The target is tRNA-acetylating toxin 3, a bacterial protein, and the sequence used here may be a single domain of it.

Target sequence: MMFTDWHEAAIGKTHNRMNFDCGDADLNQFLQRHARQNHEKGTTKTYVALDNSDVTRIHGFYSVSPASLIYAQVPGAISKGLGRYDVPVFRLGRLAVDKSMQGQGLGAQLLLSAGKRCIQAALQVGGVALLIDAKNKQVCDWYKGFGAVPLNDQPLSLLLSFKTLYAALSASGRL

The binder is a nanobody (VHH), numbered sequentially along its chain.

Starting sequence: QVQLQESGGGLVQAGGSLRLSCAASGNLRSLGVMGWYRQAPGKEREFVAAIWGRGLTFYADSVKGRFTISRDNAKNTVYLQMNSLKPEDTAVYYCASIDPDYWGQGTQVTVSS

This is the structural model for those sequences.
Amino acid sequence: MMFTDWHEAAIGKTHNRMNFDCGDADLNQFLQRHARQNHEKGTTKTYVALDNSDVTRIHGFYSVSPASLIYAQVPGAISKGLGRYDVPVFRLGRLAVDKSMQGQGLGAQLLLSAGKRCIQAALQVGGVALLIDAKNKQVCDWYKGFGAVPLNDQPLSLLLSFKTLYAALSASGRL
Amino acid sequence: QVQLQESGGGLVQAGGSLRLSCAASGNLRSLGVMGWYRQAPGKEREFVAAIWGRGLTFYADSVKGRFTISRDNAKNTVYLQMNSLKPEDTAVYYCASIDPDYWGQGTQVTVSS
């Protein structure tokens, strides 16, 4: 059974960033020290999963920003039908779930939420996929399980096409 | 290219259970979303359940609490456990993958009253 007793919000001043621990020091530090400032500056947008009963408690987060890839980096399954120009994407720079909430499906729900947000933005400005830089093979395999495919030249950098995300959103009823 | 093969259909009395299987074979590079659809005679095909990644599952309202979708990545197989079956669940059940690019041939489920 999946944990669903949460809601999403943009990172804010009142959220308890200091008690969050996903088990990765760099991700913890980003949330604690950089996420809100970068969100306000517009360099990277961060969204948090908040507990419905304790709205300061962060269960997880993701961060997104626009990005561009050289056409040659993009696998044929995603570049098919596109002109030979740089490919607009959205970087999913970070996705993390607190240790206490891991293994309850929140990571997949945040991936879907990031996908929905970026697809909605792409309706206005373009974009065809999420770009994901996995830190290791285990994380890479996790994303591959959702249909992400590696860049032609970087095996730990993956694209999750909006076509796949649209299929998941449609199946979930969240379109 | 990918081939999907359903099995496990049959005739069952109302209140009974069946487990459908969908075995995927072929060039399996990016089977992220797998799902089940059904089509009763004279009706349009309708969504039943889907699984994305390792555990994000979705269900049509008409089957929530009675049907469970699951996935065995080692066997490249998706299952649909159907409990508390009703005559209105009678249909051909189809397995499908990403953006319904691949469809199985279907398996008949008949629930008698």
């Amino acid at each position: 059974m999946m944990f669903t007793d949460w809601h999403e919000a943009a990172i804010g001043k009142t959220h308890n960033r200091m008690n969050f621990d996903c088990g990765d020091a760099d991700l913890n530090q980003f949330l604690q020290r950089h996420a809100r400032q970068n969100h306000e500056k517009g360099t990277t947008k961060t969204y948090v999963a908040l507990d419905n009963s304790d709205v300061t408690r962060i269960h997880g987060f993701y961060s997104v920003s626009p990005a561009s890839l050289i056409y040659a980096q993009v696998p044929g399954a995603i570049s098919k039908g596109l002109g030979r120009y740089d490919v607009p994407v959205f970087r999913l720079g970070r996705l993390a779930v607190d240790k206490s909430m891991q293994g309850q499906g929140l990571g997949a729900q945040l991936l879907l939420s990031a996908g929905k947000r970026c697809i909605q933005a792409a309706l206005q400005v373009g974009g065809v996929a999420l770009l994901i830089d996995a830190k290791n093979k285990q994380v890479c395999d996790w994303y591959k399980g959702f249909g992400a495919v590696p860049l032609n030249d970087q095996p730990l950098s993956l694209l999750l096409s909006f076509k796949t995300l649209y299929a998941a959103l449609s199946a979930s009823g969240r379109l | 290219q990918v081939q999907l093969q359903e099995s496990g259909g049959g005739l069952v009395q109302a209140g009974g259970s069946l487990r459908l299987s969908c075995a995927a074979s072929g060039n399996l590079r990016s089977l992220g979303v797998m799902g089940w659809y059904r089509q009763a005679p004279g009706k349009e095909r309708e969504f039943v359940a889907a699984i994305w990644g390792r555990g994000l599952t979705f269900y049509a309202d008409s089957v929530k609490g009675r049907f469970t979708i699951s996935r065995d990545n080692a066997k490249n197989t998706v299952y649909l456990q159907m409990n508390s079956l009703k005559p209105e669940d009678t249909a051909v059940y189809y397995c499908a993958s990403i953006d319904p690019d691949y469809w199985g041939q279907g398996t008949q489920v008949t629930v008698s009253s």

The site on the target is largely helical, taking in stretches around Ala108 to Leu112, Trp142 to Phe146 and Lys163 to Ser172, along with some loop and strand residues. Every structure and outcome here comes from computation, and no affinity has been measured. Each mutant is made from, and compared with, the best design so far, called the reference.

## Mutant 1: position 32

How does p.Gly32Pro, in the binder's CDR1, compare with the starting design?

Prediction: It outperforms the start in silico. Gly32 only grazes target Gly145, Phe146 and Gly147, whereas the proline ring rests against Gly147 and Thr164. Binder Leu56 also gains contact with target Gln109. Proline plausibly helps by adding nonpolar surface and stiffening the loop. This mutant becomes the reference.

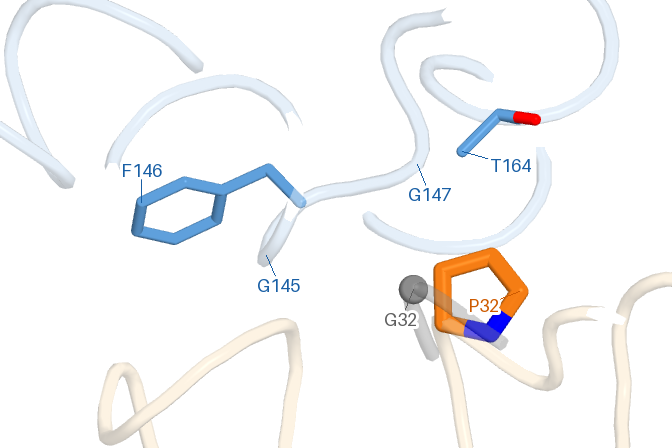
The p.Gly32Pro mutation is shown with the old side chain in gray, the new one in orange and target Gly145, Phe146, Gly147 and Thr164 in blue. Throughout, dashed lines are the polar contacts of just the one model drawn; the text counts only contacts that most of the models share.

## Mutant 2: position 56

What does p.Leu56Ala do in CDR2?

Prediction: The mutant is expected to be a weaker binder. Leu56 lies against target Met2, Ala108, Gln109 and Leu112, while alanine only brushes Met2 and Ala108. Binder Phe47 also loses target Ala171, and binder Trp52 loses target Leu160. A methyl group seems too short to cover this mostly nonpolar patch, and Leu56 stays.

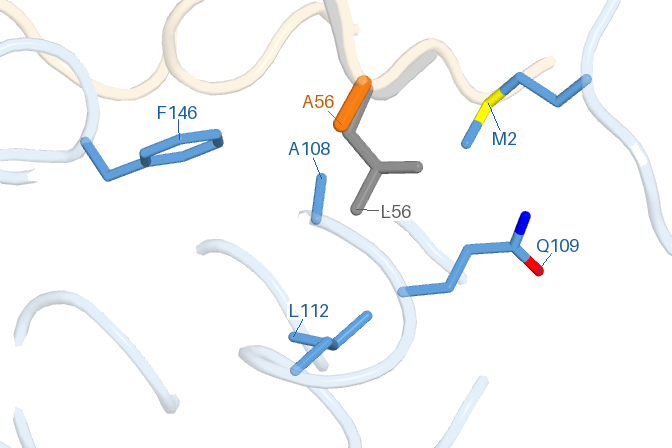
The p.Leu56Ala mutation is shown with target Met2, Ala108, Gln109, Leu112 and Phe146.

## Mutant 3: position 53

How does the binder fare with p.Gly53Pro in CDR2?

Prediction: It falls far behind in the prediction. Gly53 sits at the edge of contact with target Gly145 and Phe146. With proline, the binder cannot be placed reliably, so there are no new contacts to interpret. The loop may need the small size or backbone freedom of glycine, which is retained.

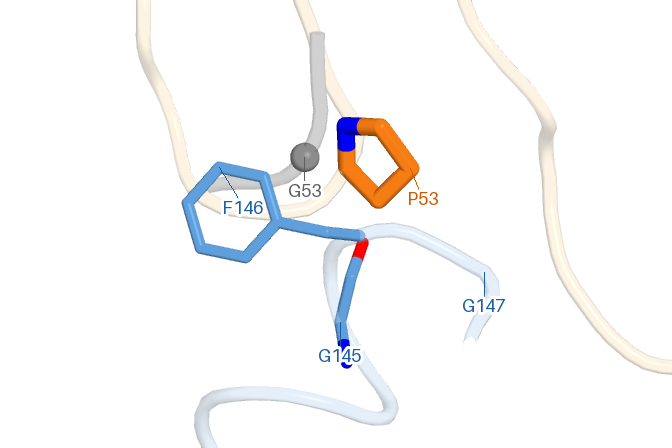
The p.Gly53Pro mutant is laid onto the reference pose beside target Gly145, Phe146 and Gly147.

## Mutant 4: position 54

What follows from p.Arg54Pro, one step further along CDR2?

Prediction: This mutation is expected to enhance affinity. Arg54 makes only glancing contact with target Gly145 and Phe146, and proline settles against both. A compact, rigid ring probably fits this uncharged helix end better than a long, charged chain does. The new reference carries Pro32 and Pro54.

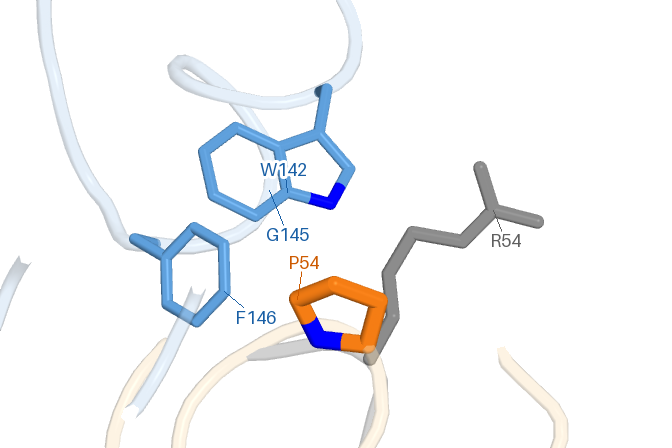
The p.Arg54Pro mutation is shown with target Trp142, Gly145 and Phe146.

## Mutant 5: position 52

What is the effect of p.Trp52Met in CDR2?

Prediction: The result is a large predicted loss. Trp52 nestles among target Leu111, Leu112, Phe146, Leu160, Leu165 and Ala168, and hydrogen-bonds to the backbone of Phe146. Methionine keeps only the packing with Phe146 and Ala168. Binder Phe58 trades target Ala171 for Arg174, and binder Val33 loses target Ala167. Although hydrophobic, methionine lacks the breadth and the NH donor of the indole ring, which probably explains the drop. Trp52 stays.

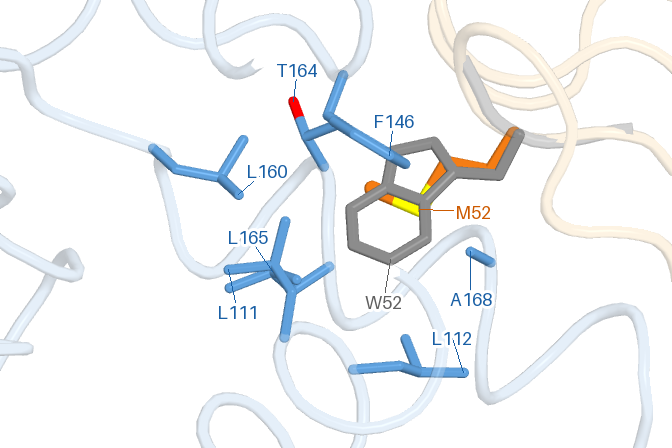
The p.Trp52Met mutation is shown with target Leu111, Leu112, Phe146, Leu160, Thr164, Leu165 and Ala168.

## Mutant 6: position 54

Where does p.Pro54Ser in CDR2 leave the design?

Prediction: It underperforms by a wide margin in silico. Pro54 rests against target Gly145 and Phe146, but the mutant adopts a different pose, with Ser54 meeting target Ala171. Since serine is also small, the proline's rigidity or nonpolar ring may be what steadies the reference arrangement. Pro54 is kept.

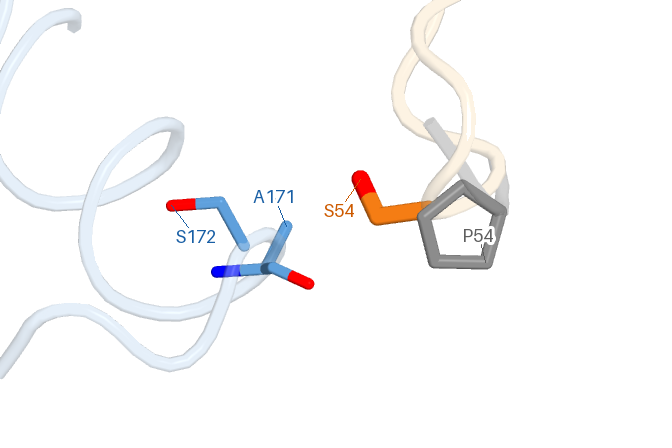
For p.Pro54Ser, the reference binder is laid onto the mutant's pose near target Ala171 and Ser172.

## Mutant 7: position 56

How does the CDR2 mutation p.Leu56Ile compare with the reference?

Prediction: It is expected to reduce affinity. Isoleucine still meets target Ala108 and Gln109 but gives up leucine's contacts with Met2 and Leu112. The two side chains are isomers, so shape is the likely cause: isoleucine branches nearer the backbone and spreads less bulk at its tip. The reference is unchanged.

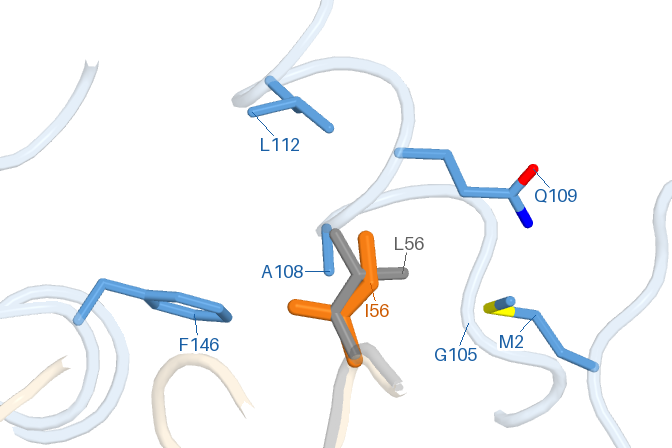
The p.Leu56Ile mutation is shown with target Met2, Gly105, Ala108, Gln109, Leu112 and Phe146.

## Mutant 8: position 56

What happens with p.Leu56His at the same CDR2 position?

Prediction: The mutant comes out behind in the prediction. Histidine preserves the contacts with target Met2, Ala108 and Gln109 but misses Leu112, and binder Trp52 loses target Leu160. Alanine, isoleucine and histidine all fail to engage Leu112, which suggests that this hydrophobic contact is part of leucine's advantage. Leu56 remains.

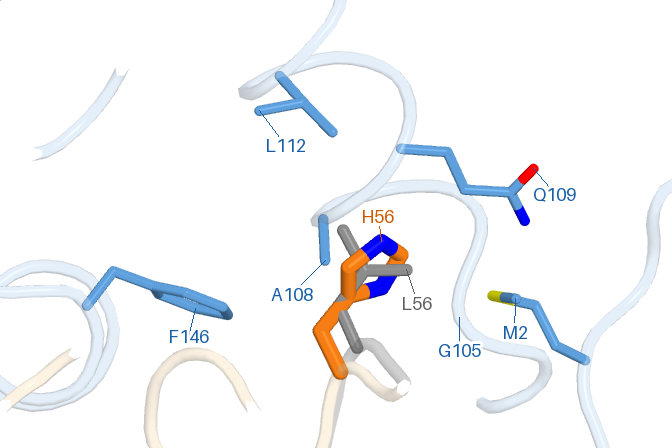
The p.Leu56His mutation is shown with target Met2, Gly105, Ala108, Gln109, Leu112 and Phe146.

## Mutant 9: position 100

What does p.Pro100Tyr do in CDR3?

Prediction: It brings a predicted gain. Pro100 has no consistent contact with the target, and tyrosine merely skims target Lys163. So light a touch does not explain the result well. An aromatic ring can lie along a lysine side chain, or removing proline may let the loop relax, but both ideas are conjecture. Tyr100 joins Pro32 and Pro54 in the reference.

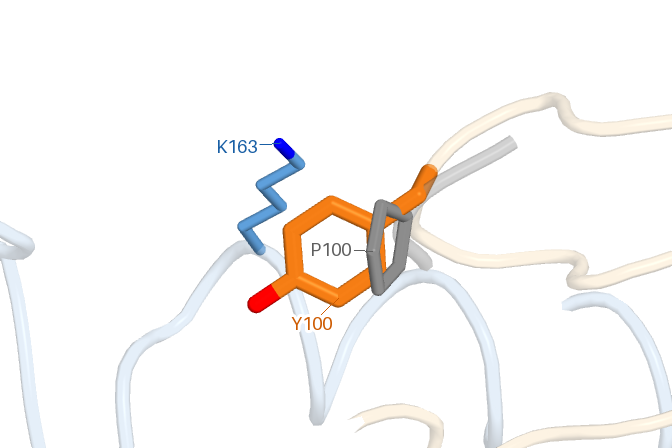
The p.Pro100Tyr mutation is shown with target Lys163.

## Mutant 10: position 55

How does the design respond to p.Gly55Ile in CDR2?

Prediction: It is about level with the reference in silico. Gly55 makes no lasting contact with the target, while isoleucine reaches target Ala108. There appears to be room for a side chain, but the added nonpolar contact may be too small to matter or be offset by the loss of glycine's flexibility. Gly55 is retained.

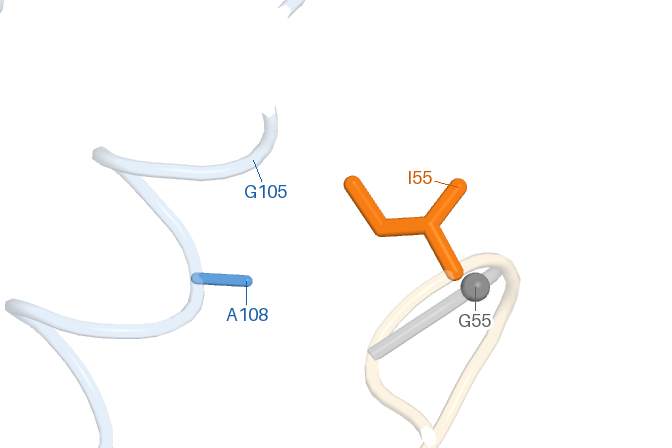
The p.Gly55Ile mutation is shown with target Gly105 and Ala108.

## Mutant 11: position 98

What is the outcome of p.Ile98Leu in CDR3?

Prediction: Expected affinity is essentially unchanged. Ile98 leans on target Ala167, whereas leucine only brushes Ala167 and Ala171. Loosening this contact has little apparent cost, perhaps because these small alanines offer a shallow surface with few demands on shape. The reference keeps Ile98.

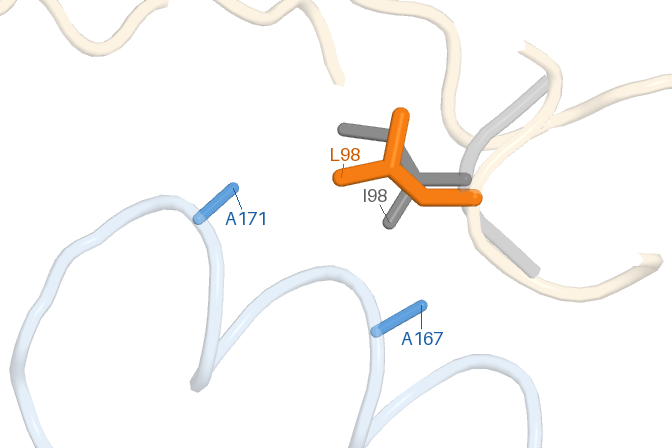
The p.Ile98Leu mutation is shown with target Ala167 and Ala171.

## Mutant 12: position 98

How does p.Ile98Met fare at the same CDR3 position?

Prediction: The two designs roughly tie in the prediction. Methionine exchanges isoleucine's contact with target Ala167 for one with Ala171, a helical turn further on. Together with the leucine result, this suggests that hydrophobic side chains of similar size serve about equally here. Ile98 stays.

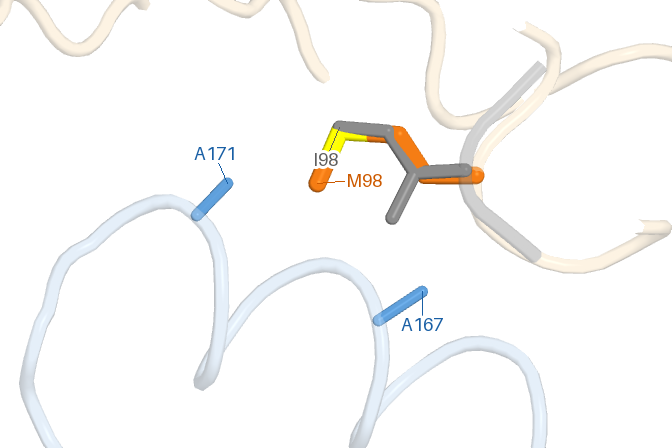
The p.Ile98Met mutation is shown with target Ala167 and Ala171.

## Mutant 13: position 100

What comes of p.Tyr100Phe in CDR3?

Prediction: There is no clear predicted gain or loss. Phenylalanine skims target Lys163 just as tyrosine does. The tyrosine hydroxyl therefore looks dispensable, though the comparison cannot tell whether the earlier gain comes from adding a ring or removing proline. Tyr100 is kept.

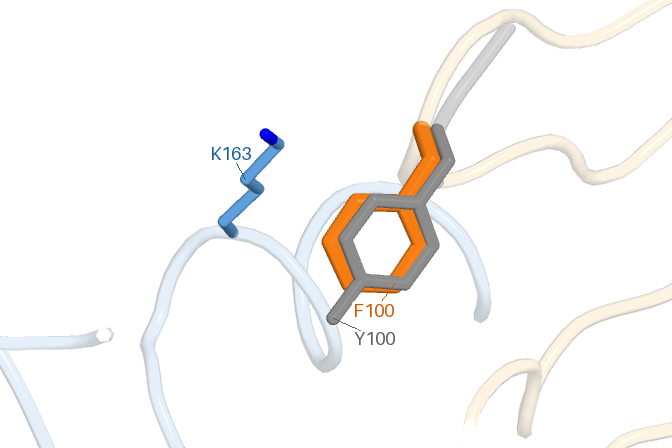
The p.Tyr100Phe mutation is shown with target Lys163.

## Mutant 14: position 53

What does p.Gly53Leu do in CDR2?

Prediction: The mutant is expected to be a much weaker binder. Glycine lies just within reach of target Gly145 and Phe146, but with leucine, as with proline, no dependable binding arrangement emerges. Crowding or strain in the loop is a possible cause, although there are no contacts to confirm it. Gly53 remains.

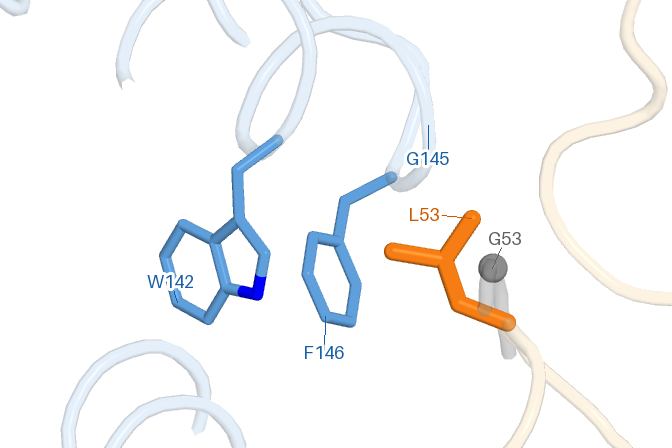
The p.Gly53Leu mutant is laid onto the reference pose beside target Trp142, Gly145 and Phe146.

## Mutant 15: position 52

How does p.Trp52Ile in CDR2 compare with the reference?

Prediction: It is expected to reduce affinity sharply. Isoleucine touches target Phe146 and Ala168 but loses Leu111, Leu112, Leu160, Leu165 and the backbone hydrogen bond. Binder Phe58 also parts from target Leu112 and Ala171. As with methionine, a smaller hydrophobic group seems unable to fill the pocket. Both mutants remove bulk and the hydrogen bond together, so their separate contributions are unknown. Trp52 is retained.

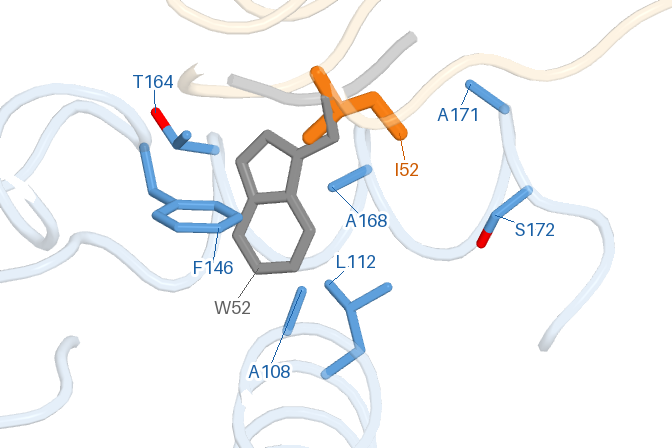
The p.Trp52Ile mutation is shown with target Ala108, Leu112, Phe146, Thr164, Ala168, Ala171 and Ser172.

## Mutant 16: position 53

What is the effect of p.Gly53Asp in CDR2?

Prediction: It greatly underperforms the reference in silico. Aspartate grazes target Gly145 and Phe146 much as glycine does, so the contacts do not account for the loss. With rigid, hydrophobic and charged replacements all faring poorly, the simplest inference is that this position needs glycine's tiny size or unusual backbone angles. Gly53 stays.

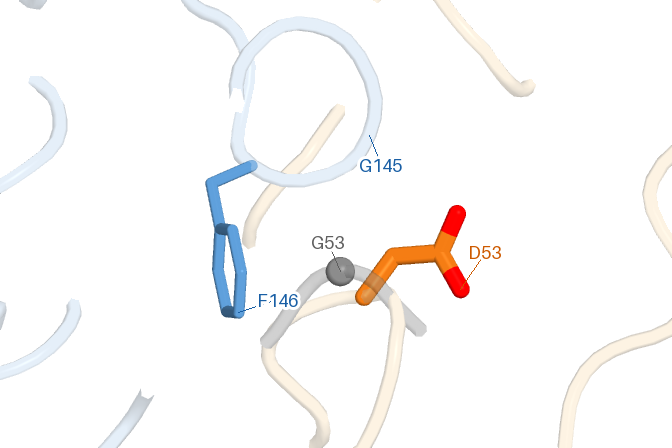
The p.Gly53Asp mutation is shown with target Gly145 and Phe146.

## The resulting design

The best design overall is mutant 9, which combines p.Gly32Pro, p.Arg54Pro and p.Pro100Tyr. It comes out far ahead of the start in the prediction, and its interface is modelled with confidence.

Final sequence: QVQLQESGGGLVQAGGSLRLSCAASGNLRSLPVMGWYRQAPGKEREFVAAIWGPGLTFYADSVKGRFTISRDNAKNTVYLQMNSLKPEDTAVYYCASIDYDYWGQGTQVTVSS

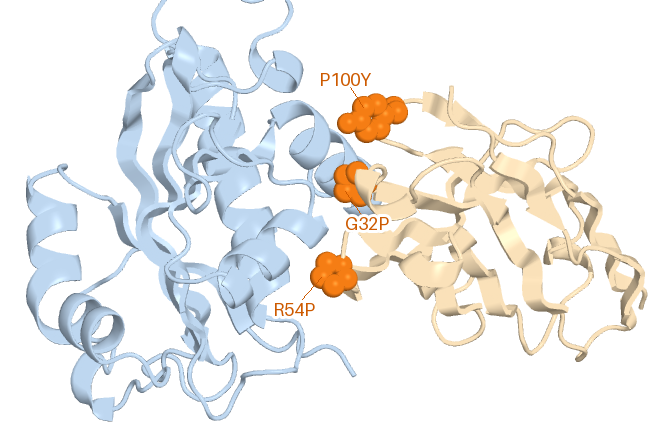
The whole final complex is shown with the target in pale blue, the binder in pale orange and the side chains changed by p.Gly32Pro, p.Arg54Pro and p.Pro100Tyr as orange spheres.

## What this target wants

The predictions favor a mainly hydrophobic interface centered on CDR2. Binder position 52 calls for tryptophan, which fills the leucine-rich pocket and hydrogen-bonds to the backbone of target Phe146. Position 56 does best with leucine, reaching both target Met2 and Leu112. Prolines at binder positions 32 and 54 suit the surface around target Gly145 to Gly147, while position 53 favors glycine.

Binder Val33, Phe47 and Phe58 add nonpolar contacts along the target helix from Ala167 to Ser172, and binder Asp99 hydrogen-bonds to target Thr164, though none of these is tested by mutation. Elsewhere the binder has more latitude: position 98 accepts isoleucine, leucine or methionine, position 55 glycine or isoleucine, and position 100 tyrosine or phenylalanine in preference to proline.

The predictions argue most strongly against shrinking Trp52, replacing Gly53 or exchanging Pro54 for serine, and also against substituting Leu56, even with its isomer.